# Nanobody edits against a Chitinimonas thioredoxin family protein

The target is a thioredoxin family protein from Chitinimonas, possibly a single domain of it.

Target sequence: MTERVLLTLFGREYCGLCQQMREELHLLAPDLNLDVIWFDIDDDDAVEARYTEMVPVLTGLGDEVICFYHLDRYKLEAYLARQSLG

Starting nanobody, numbered sequentially along the chain: QVQLVESGGGLVQAGGSLRLSCTASGRPVSIHRWAWFRQAPGKEREFLATVFVSRGQPYYMDSVKGRFTISRDKGKNTVYLQMDSLKPEDTAVYYCTAIDLAYPSSMYWGQGTQVTVSS

Here is the predicted structure of the unmutated complex.
């Protein structure tokens, strides 16, 4: 049994790909033991400048990019394995 | 170089409160998020809470939710951790971190401040 893993999803409310990844993560979160923070990149000029052409961007706690545009389950699960002892 | 300096640690009786502060000095490039961790003797480092600089909306792990409050002062490059209802199991070295947008080495770490909660 491992602690919940915190992820951050950077995106925009009116971005279709962003809402698609957001929903996919919502469906996966119980099985993968995830908490996902949503960050609207328009809330911060520097964040917007960094990610505006990459959204949605899924990151780990240290803002390691896991994947962008489309959810990559292989990369997500590889990231989670690195966070777990078991 | 970015340096983080924690302060506010010390010895407190169970049920008491402490407020930790952490200030970034040097040239922070793009701090967008702060976090607090702690490490008790013989245990692995534990994530506690994080707050975004732009919104100030916090997230807490269940172990501290309702007892600890993270906040920040954007103009002072400072993050705080208000710790209330302290228990002996909160005894640890507390580390602040600053999270930079740009790099995989995006977490800058402080030296840590000792918090000791006596019964």
């Amino acid at each position: 049994m491992t602690e919940r893993v915190l992820l951050t999803l950077f995106g925009r409310e009116y971005c279709g790909l962003c809402q698609q990844m957001r929903e996919e993560l919502h469906l996966l979160a119980p099985d993968l033991n995830l908490d996902v923070i949503w960050f609207d990149i328009d809330d911060d000029d520097a964040v917007e400048a960094r990610y505006t052409e990459m959204v949605p961007v899924l990151t780990g706690l240290g803002d390691e990019v896991i994947c962008f545009y489309h959810l990559d389950r292989y990369k997500l699960e590889a990231y989670l394995a690195r966070q777990s002892l078991g | 170089q970015v340096q983080l300096v924690e302060s506010g640690g010390g010895l407190v009786q169970a049920g008491g409160s402490l407020r930790l502060s952490c200030t970034a000095s040097g040239r922070p490039v793009s701090i967008h998020r702060w976090a607090w961790f702690r490490q008790a003797p013989g245990k692995e480092r534990e994530f506690l809470a994080t707050v975004f600089v732009s919104r100030g909306q916090p997230y807490y792990m269940d172990s501290v939710k309702g007892r600890f409050t993270i906040s920040r002062d954007k103009g002072k490059n400072t993050v705080y951790l208000q710790m209330d209802s302290l228990k002996p199991e909160d005894t640890a070295v507390y580390y602040c971190t600053a999270i930079d947008l740009a790099y995989p080495s995006s977490m800058y770490w402080g030296q840590g401040t000792q918090v000791t909660v006596s019964s």

All structures and binding effects described here are computed estimates that only experiments could confirm.

## Step 1: His32Gln and Ser106Pro

Two binder residues change together: His32 in CDR1, which hydrogen-bonds to the target's Asp63, and Ser106 in CDR3, which grazes the target's Gly62. Where both edits are made, predicted affinity falls sharply, and the starting design remains the reference for comparison.

The variant has no reliable pose. Glutamine may be a poor substitute for the histidine ring, or proline may distort CDR3, but the two effects cannot be separated.

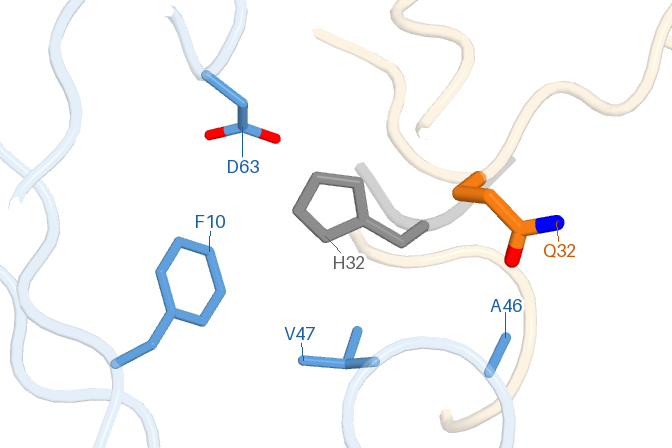
His32Gln is shown near target Phe10, Ala46, Val47 and Asp63, with the old side chain gray, the new one orange and target residues blue. Throughout, dashed lines are the polar contacts of just the one model drawn; only those that persist from model to model count as bonds in the text.

## Step 2: Arg55Asn

Arg55 in the binder's CDR2 lies against the target's helical Asp43 and forms a salt bridge with it. The predicted effect of Arg55Asn is that binding gets stronger, and this variant becomes the reference.

Asn55 makes only light contact with target Phe39 and Asp43, so the contacts do not explain the gain. One possibility is that the salt bridge does not repay the cost of ordering and desolvating a long, flexible arginine.

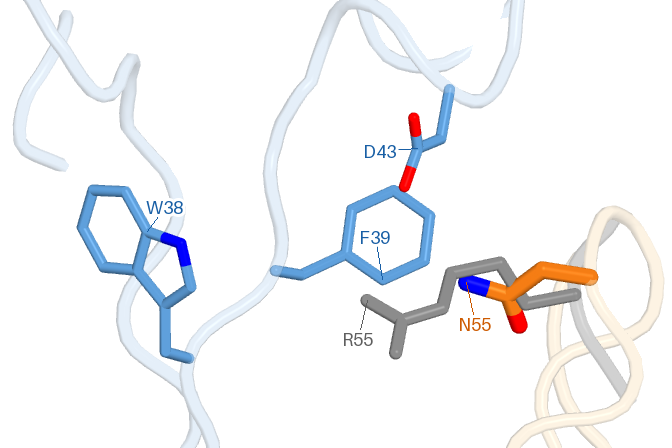
Arg55Asn is shown with target Trp38, Phe39 and Asp43.

## Step 3: Ala102Trp

Ala102 in the binder's CDR3 just reaches the target's helical Arg50. The binder with Ala102Trp is predicted to be comparable to the reference, and the edit is not kept.

Trp102 rests against Arg50. Aromatic rings often pair well with arginine, but this contact may be too peripheral to add much.

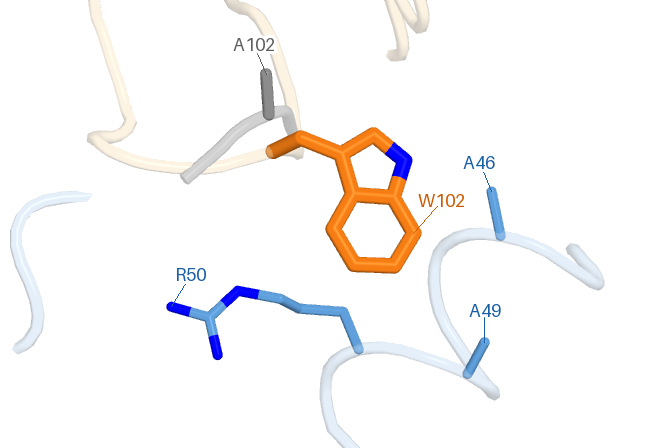
Ala102Trp is shown with target Ala46, Ala49 and Arg50.

## Step 4: Ser54Phe

Ser54 in the binder's CDR2 sits against Asp44 in a target loop. The Ser54Phe mutant is expected to bind the target less tightly than the reference, so serine stays.

Phe54 contacts target Phe39 and Asp43 as well as Asp44. The broader contact brings no benefit, perhaps because the ring crowds the loop and shields the acidic side chains from water.

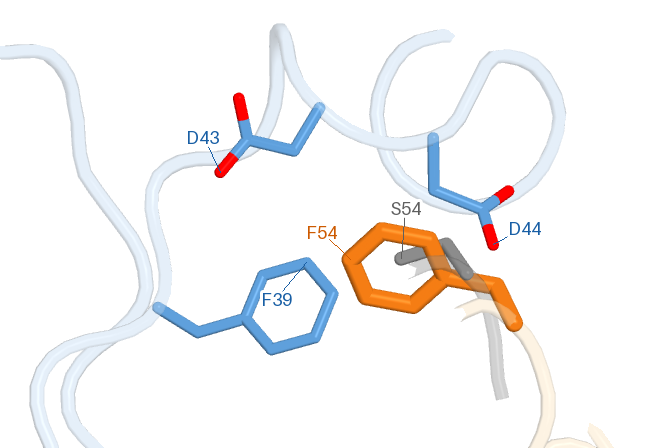
Ser54Phe is shown with target Phe39, Asp43 and Asp44.

## Step 5: Ser54Asn

The same binder serine, next to target Asp44, changes to asparagine. Where Ser54Asn is made, computed affinity drops, and the reference is unchanged.

Asn54 keeps the Asp44 contact and adds a hydrogen bond to the backbone of target Asp43. Since both a polar and a hydrophobic replacement fare worse, size seems a likelier problem than polarity.

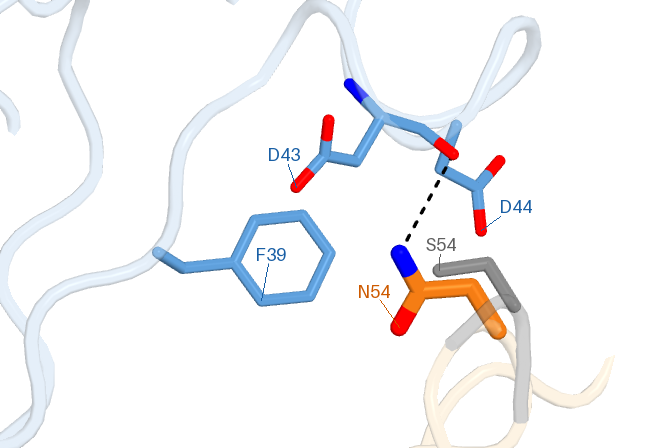
Ser54Asn is shown with target Phe39, Asp43 and Asp44.

## Step 6: Tyr59Asp

Tyr59 in the binder's CDR2 lies on the target's strand residues Asp35 and Ile37 and hydrogen-bonds to Asp35. The expected effect of Tyr59Asp is that binding gets much weaker, and the edit is discarded.

No dependable pose emerges. Aspartate removes the ring that covers Ile37 and would bring a negative charge toward Asp35, either of which could account for the loss.

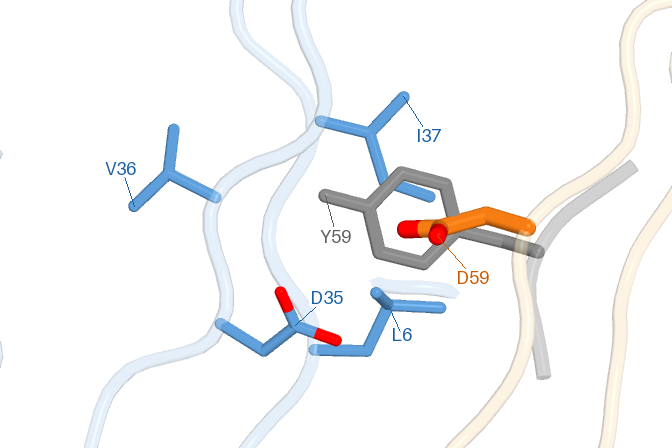
Tyr59Asp is shown with target Leu6, Asp35, Val36 and Ile37.

## Step 7: Ile99Thr

Ile99 in the binder's CDR3 rests on the target loop at Gly62 and Asp63. The binder with Ile99Thr is expected to match the reference, which keeps isoleucine.

Thr99 retains the contact with Asp63 but loses the one with Gly62. A smaller, more polar residue is tolerated, suggesting that isoleucine's hydrophobic bulk contributes little.

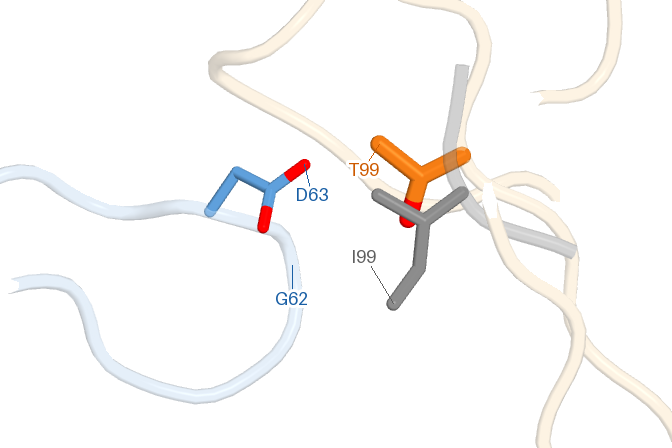
Ile99Thr is shown with target Gly62 and Asp63.

## Step 8: Ser105Ala

Ser105 in the binder's CDR3 brushes target Arg50, Gly62 and Asp63. The Ser105Ala mutant is predicted to bind about as well as the reference, and it is not carried forward.

Ala105 stays in slight contact with Gly62 and Asp63. The serine hydroxyl has no hydrogen-bond partner on the target, which probably explains why it is dispensable.

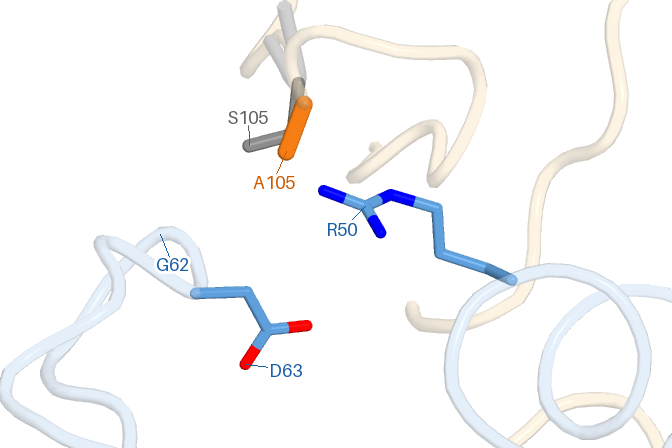
Ser105Ala is shown with target Arg50, Gly62 and Asp63.

## Step 9: His32Val

In the current reference, the binder's His32 sits against target Phe10, on a strand, and Val47, on a helix. Where His32Val is made, modelled affinity declines, so histidine is retained.

Val32 contacts Val47 but not Phe10. Elsewhere, binder Phe52 loses target Ile37, and binder Leu101 trades target Val47 for Asp63. The shorter, branched side chain seems to fill the site poorly and disturb neighboring packing.

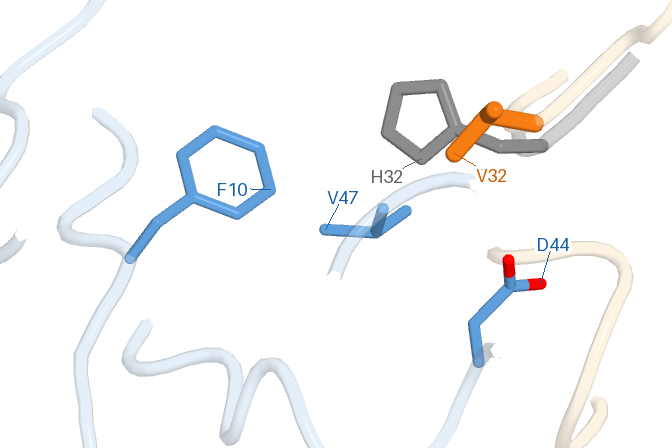
His32Val is shown with target Phe10, Asp44 and Val47.

## Step 10: Arg33Tyr and Met107Leu

The binder's Arg33, in CDR1, hydrogen-bonds to the target's strand residue Thr8, while its Met107, in CDR3, lies against target Leu61 and Gly62. The predicted effect of Arg33Tyr with Met107Leu is that binding gets far weaker, and neither edit is kept.

The variant cannot be placed on the target with confidence. Losing arginine's hydrogen bonding and its positive charge near target Asp63 is a plausible cause, but the leucine edit may also contribute.

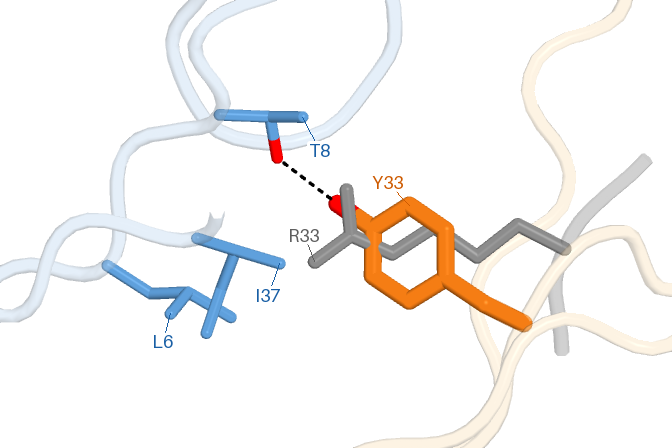
Arg33Tyr is shown with target Leu6, Thr8 and Ile37.

## Step 11: Leu101Val

Leu101 in the binder's CDR3 meets the target helix at Ala46, Val47 and Arg50, and its backbone hydrogen-bonds to Arg50. The binder with Leu101Val is a stronger predicted hit than the reference and replaces it.

Val101 contacts the same residues without the backbone hydrogen bond, so the contacts alone do not account for the improvement. The compact valine may fit the helix surface with less strain.

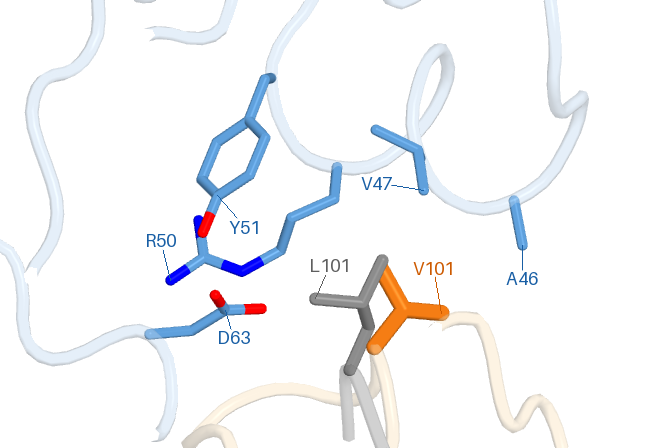
Leu101Val is shown with target Ala46, Val47, Arg50, Tyr51 and Asp63.

## Step 12: Asn55Ile and Ala102Gly

The binder's Asn55 now hydrogen-bonds to target Asp43, while its Ala102 has no consistent target contact. The mutant with Asn55Ile and Ala102Gly is expected to bind less tightly than the reference, and both edits are dropped.

Ile55 lies against target Phe39 and Asp43 without the hydrogen bond. The Gly102 backbone gains a hydrogen bond to target Arg50, and binder Ser54 gains one to target Asp44. These may be outweighed by a nonpolar group beside Asp43 or by a more flexible CDR3, though neither edit is tested alone.

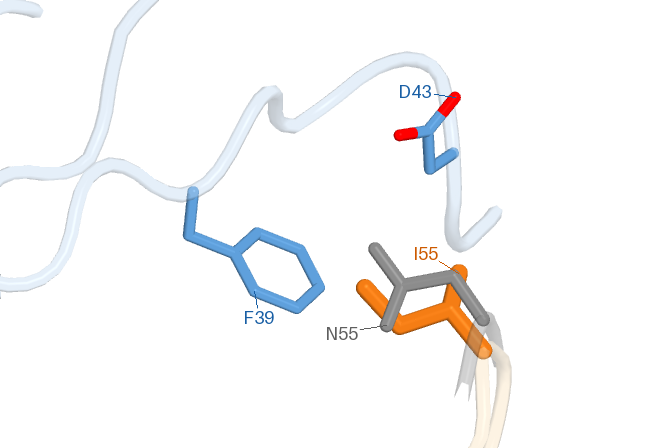
Asn55Ile is shown with target Phe39 and Asp43.

## Step 13: Ser54Gly

This edit removes the side chain of binder Ser54, which rests against target Asp44. Where Ser54Gly is made, predicted affinity climbs, and the variant becomes the reference.

The Gly54 backbone hydrogen-bonds to Asp44. Binder Phe52 gains contact with target Thr8 and Phe10, and binder Asn55 settles against target Asp43. Glycine probably lets CDR2 sit closer to the target, consistent with the losses seen for phenylalanine and asparagine here.

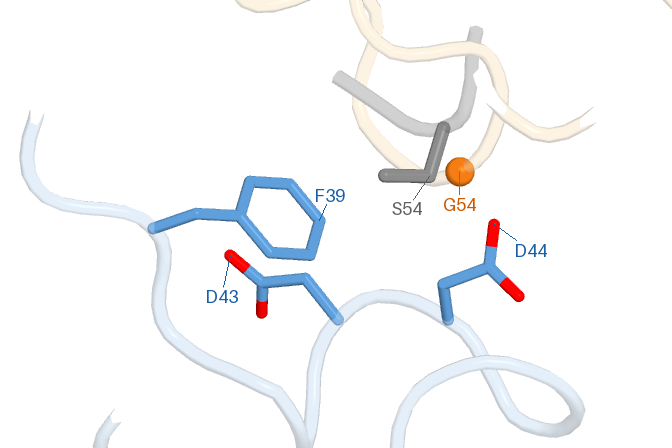
Ser54Gly is shown with target Phe39, Asp43 and Asp44.

## Step 14: Ile99Val

Binder Ile99, still against target Gly62 and Asp63, is shortened to valine. The computed effect of Ile99Val is that binding gets neither stronger nor weaker, and the reference stands.

Val99 preserves both contacts, and binder Ser105 gains one with target Glu64. As with threonine, the result suggests that this position does not depend on isoleucine's exact shape.

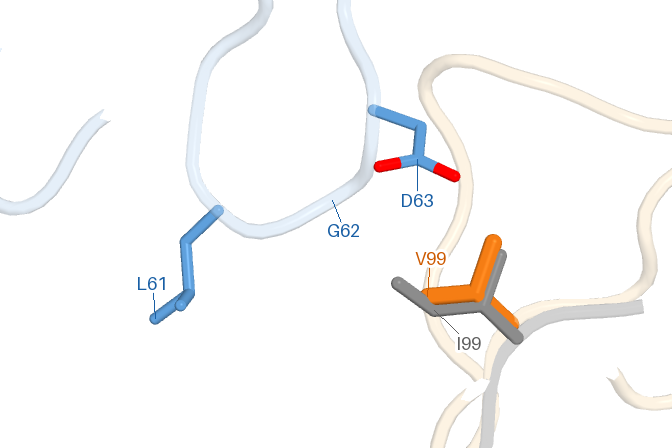
Ile99Val is shown with target Leu61, Gly62 and Asp63.

## Step 15: His32Phe

Binder His32 now both contacts target Phe10 and Val47 and hydrogen-bonds to target Asp63. The binder with His32Phe is a much weaker predicted hit than the reference and is set aside.

No reliable pose is found. Phenylalanine keeps an aromatic ring but is larger and cannot donate a side-chain hydrogen bond. Together with the valine result, this suggests that the site favors histidine's combination of a compact ring and polarity.

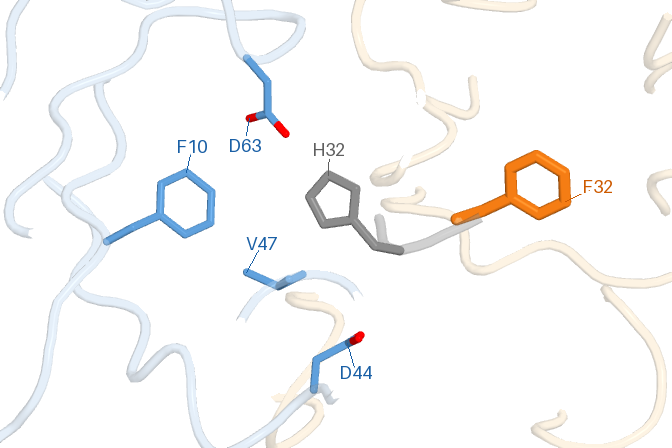
His32Phe, laid onto the earlier design's pose, is shown with target Phe10, Asp44, Val47 and Asp63.

## Step 16: Ile99Tyr and Met107Glu

Both edits fall in the binder's CDR3, where Ile99 contacts target Gly62 and Asp63, and Met107 contacts target Leu61 and Gly62. The mutant with Ile99Tyr and Met107Glu is expected to bind more tightly than the reference, and both edits are kept.

Tyr99 covers Gly62 and Asp63, while Glu107 only grazes Gly62. Binder Arg33 exchanges its hydrogen bond to target Thr8 for one to the backbone of target Leu61. The flat ring may suit the exposed loop backbone, or the shift of Arg33 may help, but neither edit can be credited alone.

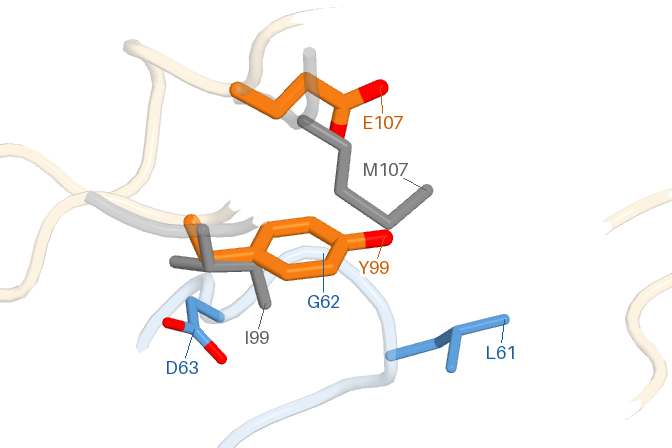
Ile99Tyr and Met107Glu are shown with target Leu61, Gly62 and Asp63.

## Final design

The best design carries Ser54Gly, Arg55Asn, Ile99Tyr, Leu101Val and Met107Glu. It is predicted to bind far more strongly than the starting nanobody, and its interface is modelled with confidence.

Final sequence: QVQLVESGGGLVQAGGSLRLSCTASGRPVSIHRWAWFRQAPGKEREFLATVFVGNGQPYYMDSVKGRFTISRDKGKNTVYLQMDSLKPEDTAVYYCTAYDVAYPSSEYWGQGTQVTVSS

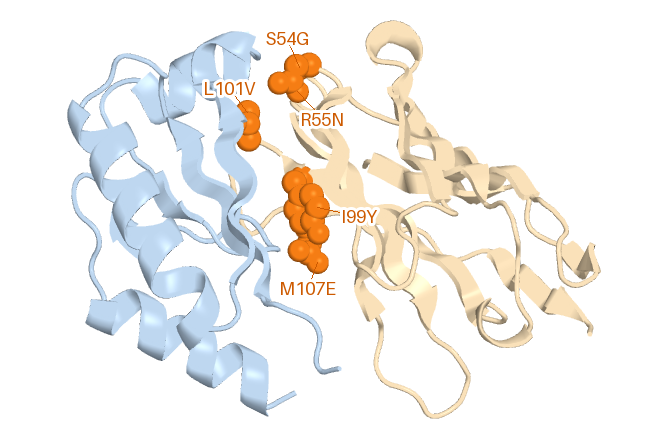
The whole final complex is shown with the target pale blue, the binder pale orange and side chains that differ from the start as orange spheres.

## What the predictions favor against this target

The predictions favor residues that combine packing with hydrogen bonding at binder positions 32 and 59. His32 lies on target Phe10 and Val47 while bonding to Asp63, and Tyr59 covers target Leu6, Asp35 and Ile37 while bonding to Asp35. Binder Arg33 forms a salt bridge with target Asp63, although its only replacement comes in a paired edit.

Several binder contacts are modelled but untested. Phe52 covers target Thr8, Phe10, Ile37 and Phe39, and framework Phe37 and Phe47 meet target Leu61. Gln57 hydrogen-bonds to the backbone of target Trp38, and framework Asp62 pairs with target Arg4.

Elsewhere, compact residues are favored: glycine at binder position 54 beside target Asp44, asparagine at 55 beside target Asp43, and valine at 101 against the helix. Position 99 tolerates varied side chains, with tyrosine favored in combination with Glu107, and the single edits at 102 and 105 make little difference.

The predictions argue against added bulk at binder position 54, purely hydrophobic replacements for His32 and aspartate at 59. They also caution against choosing edits for added contacts alone, since several variants gain contacts without any gain in predicted binding.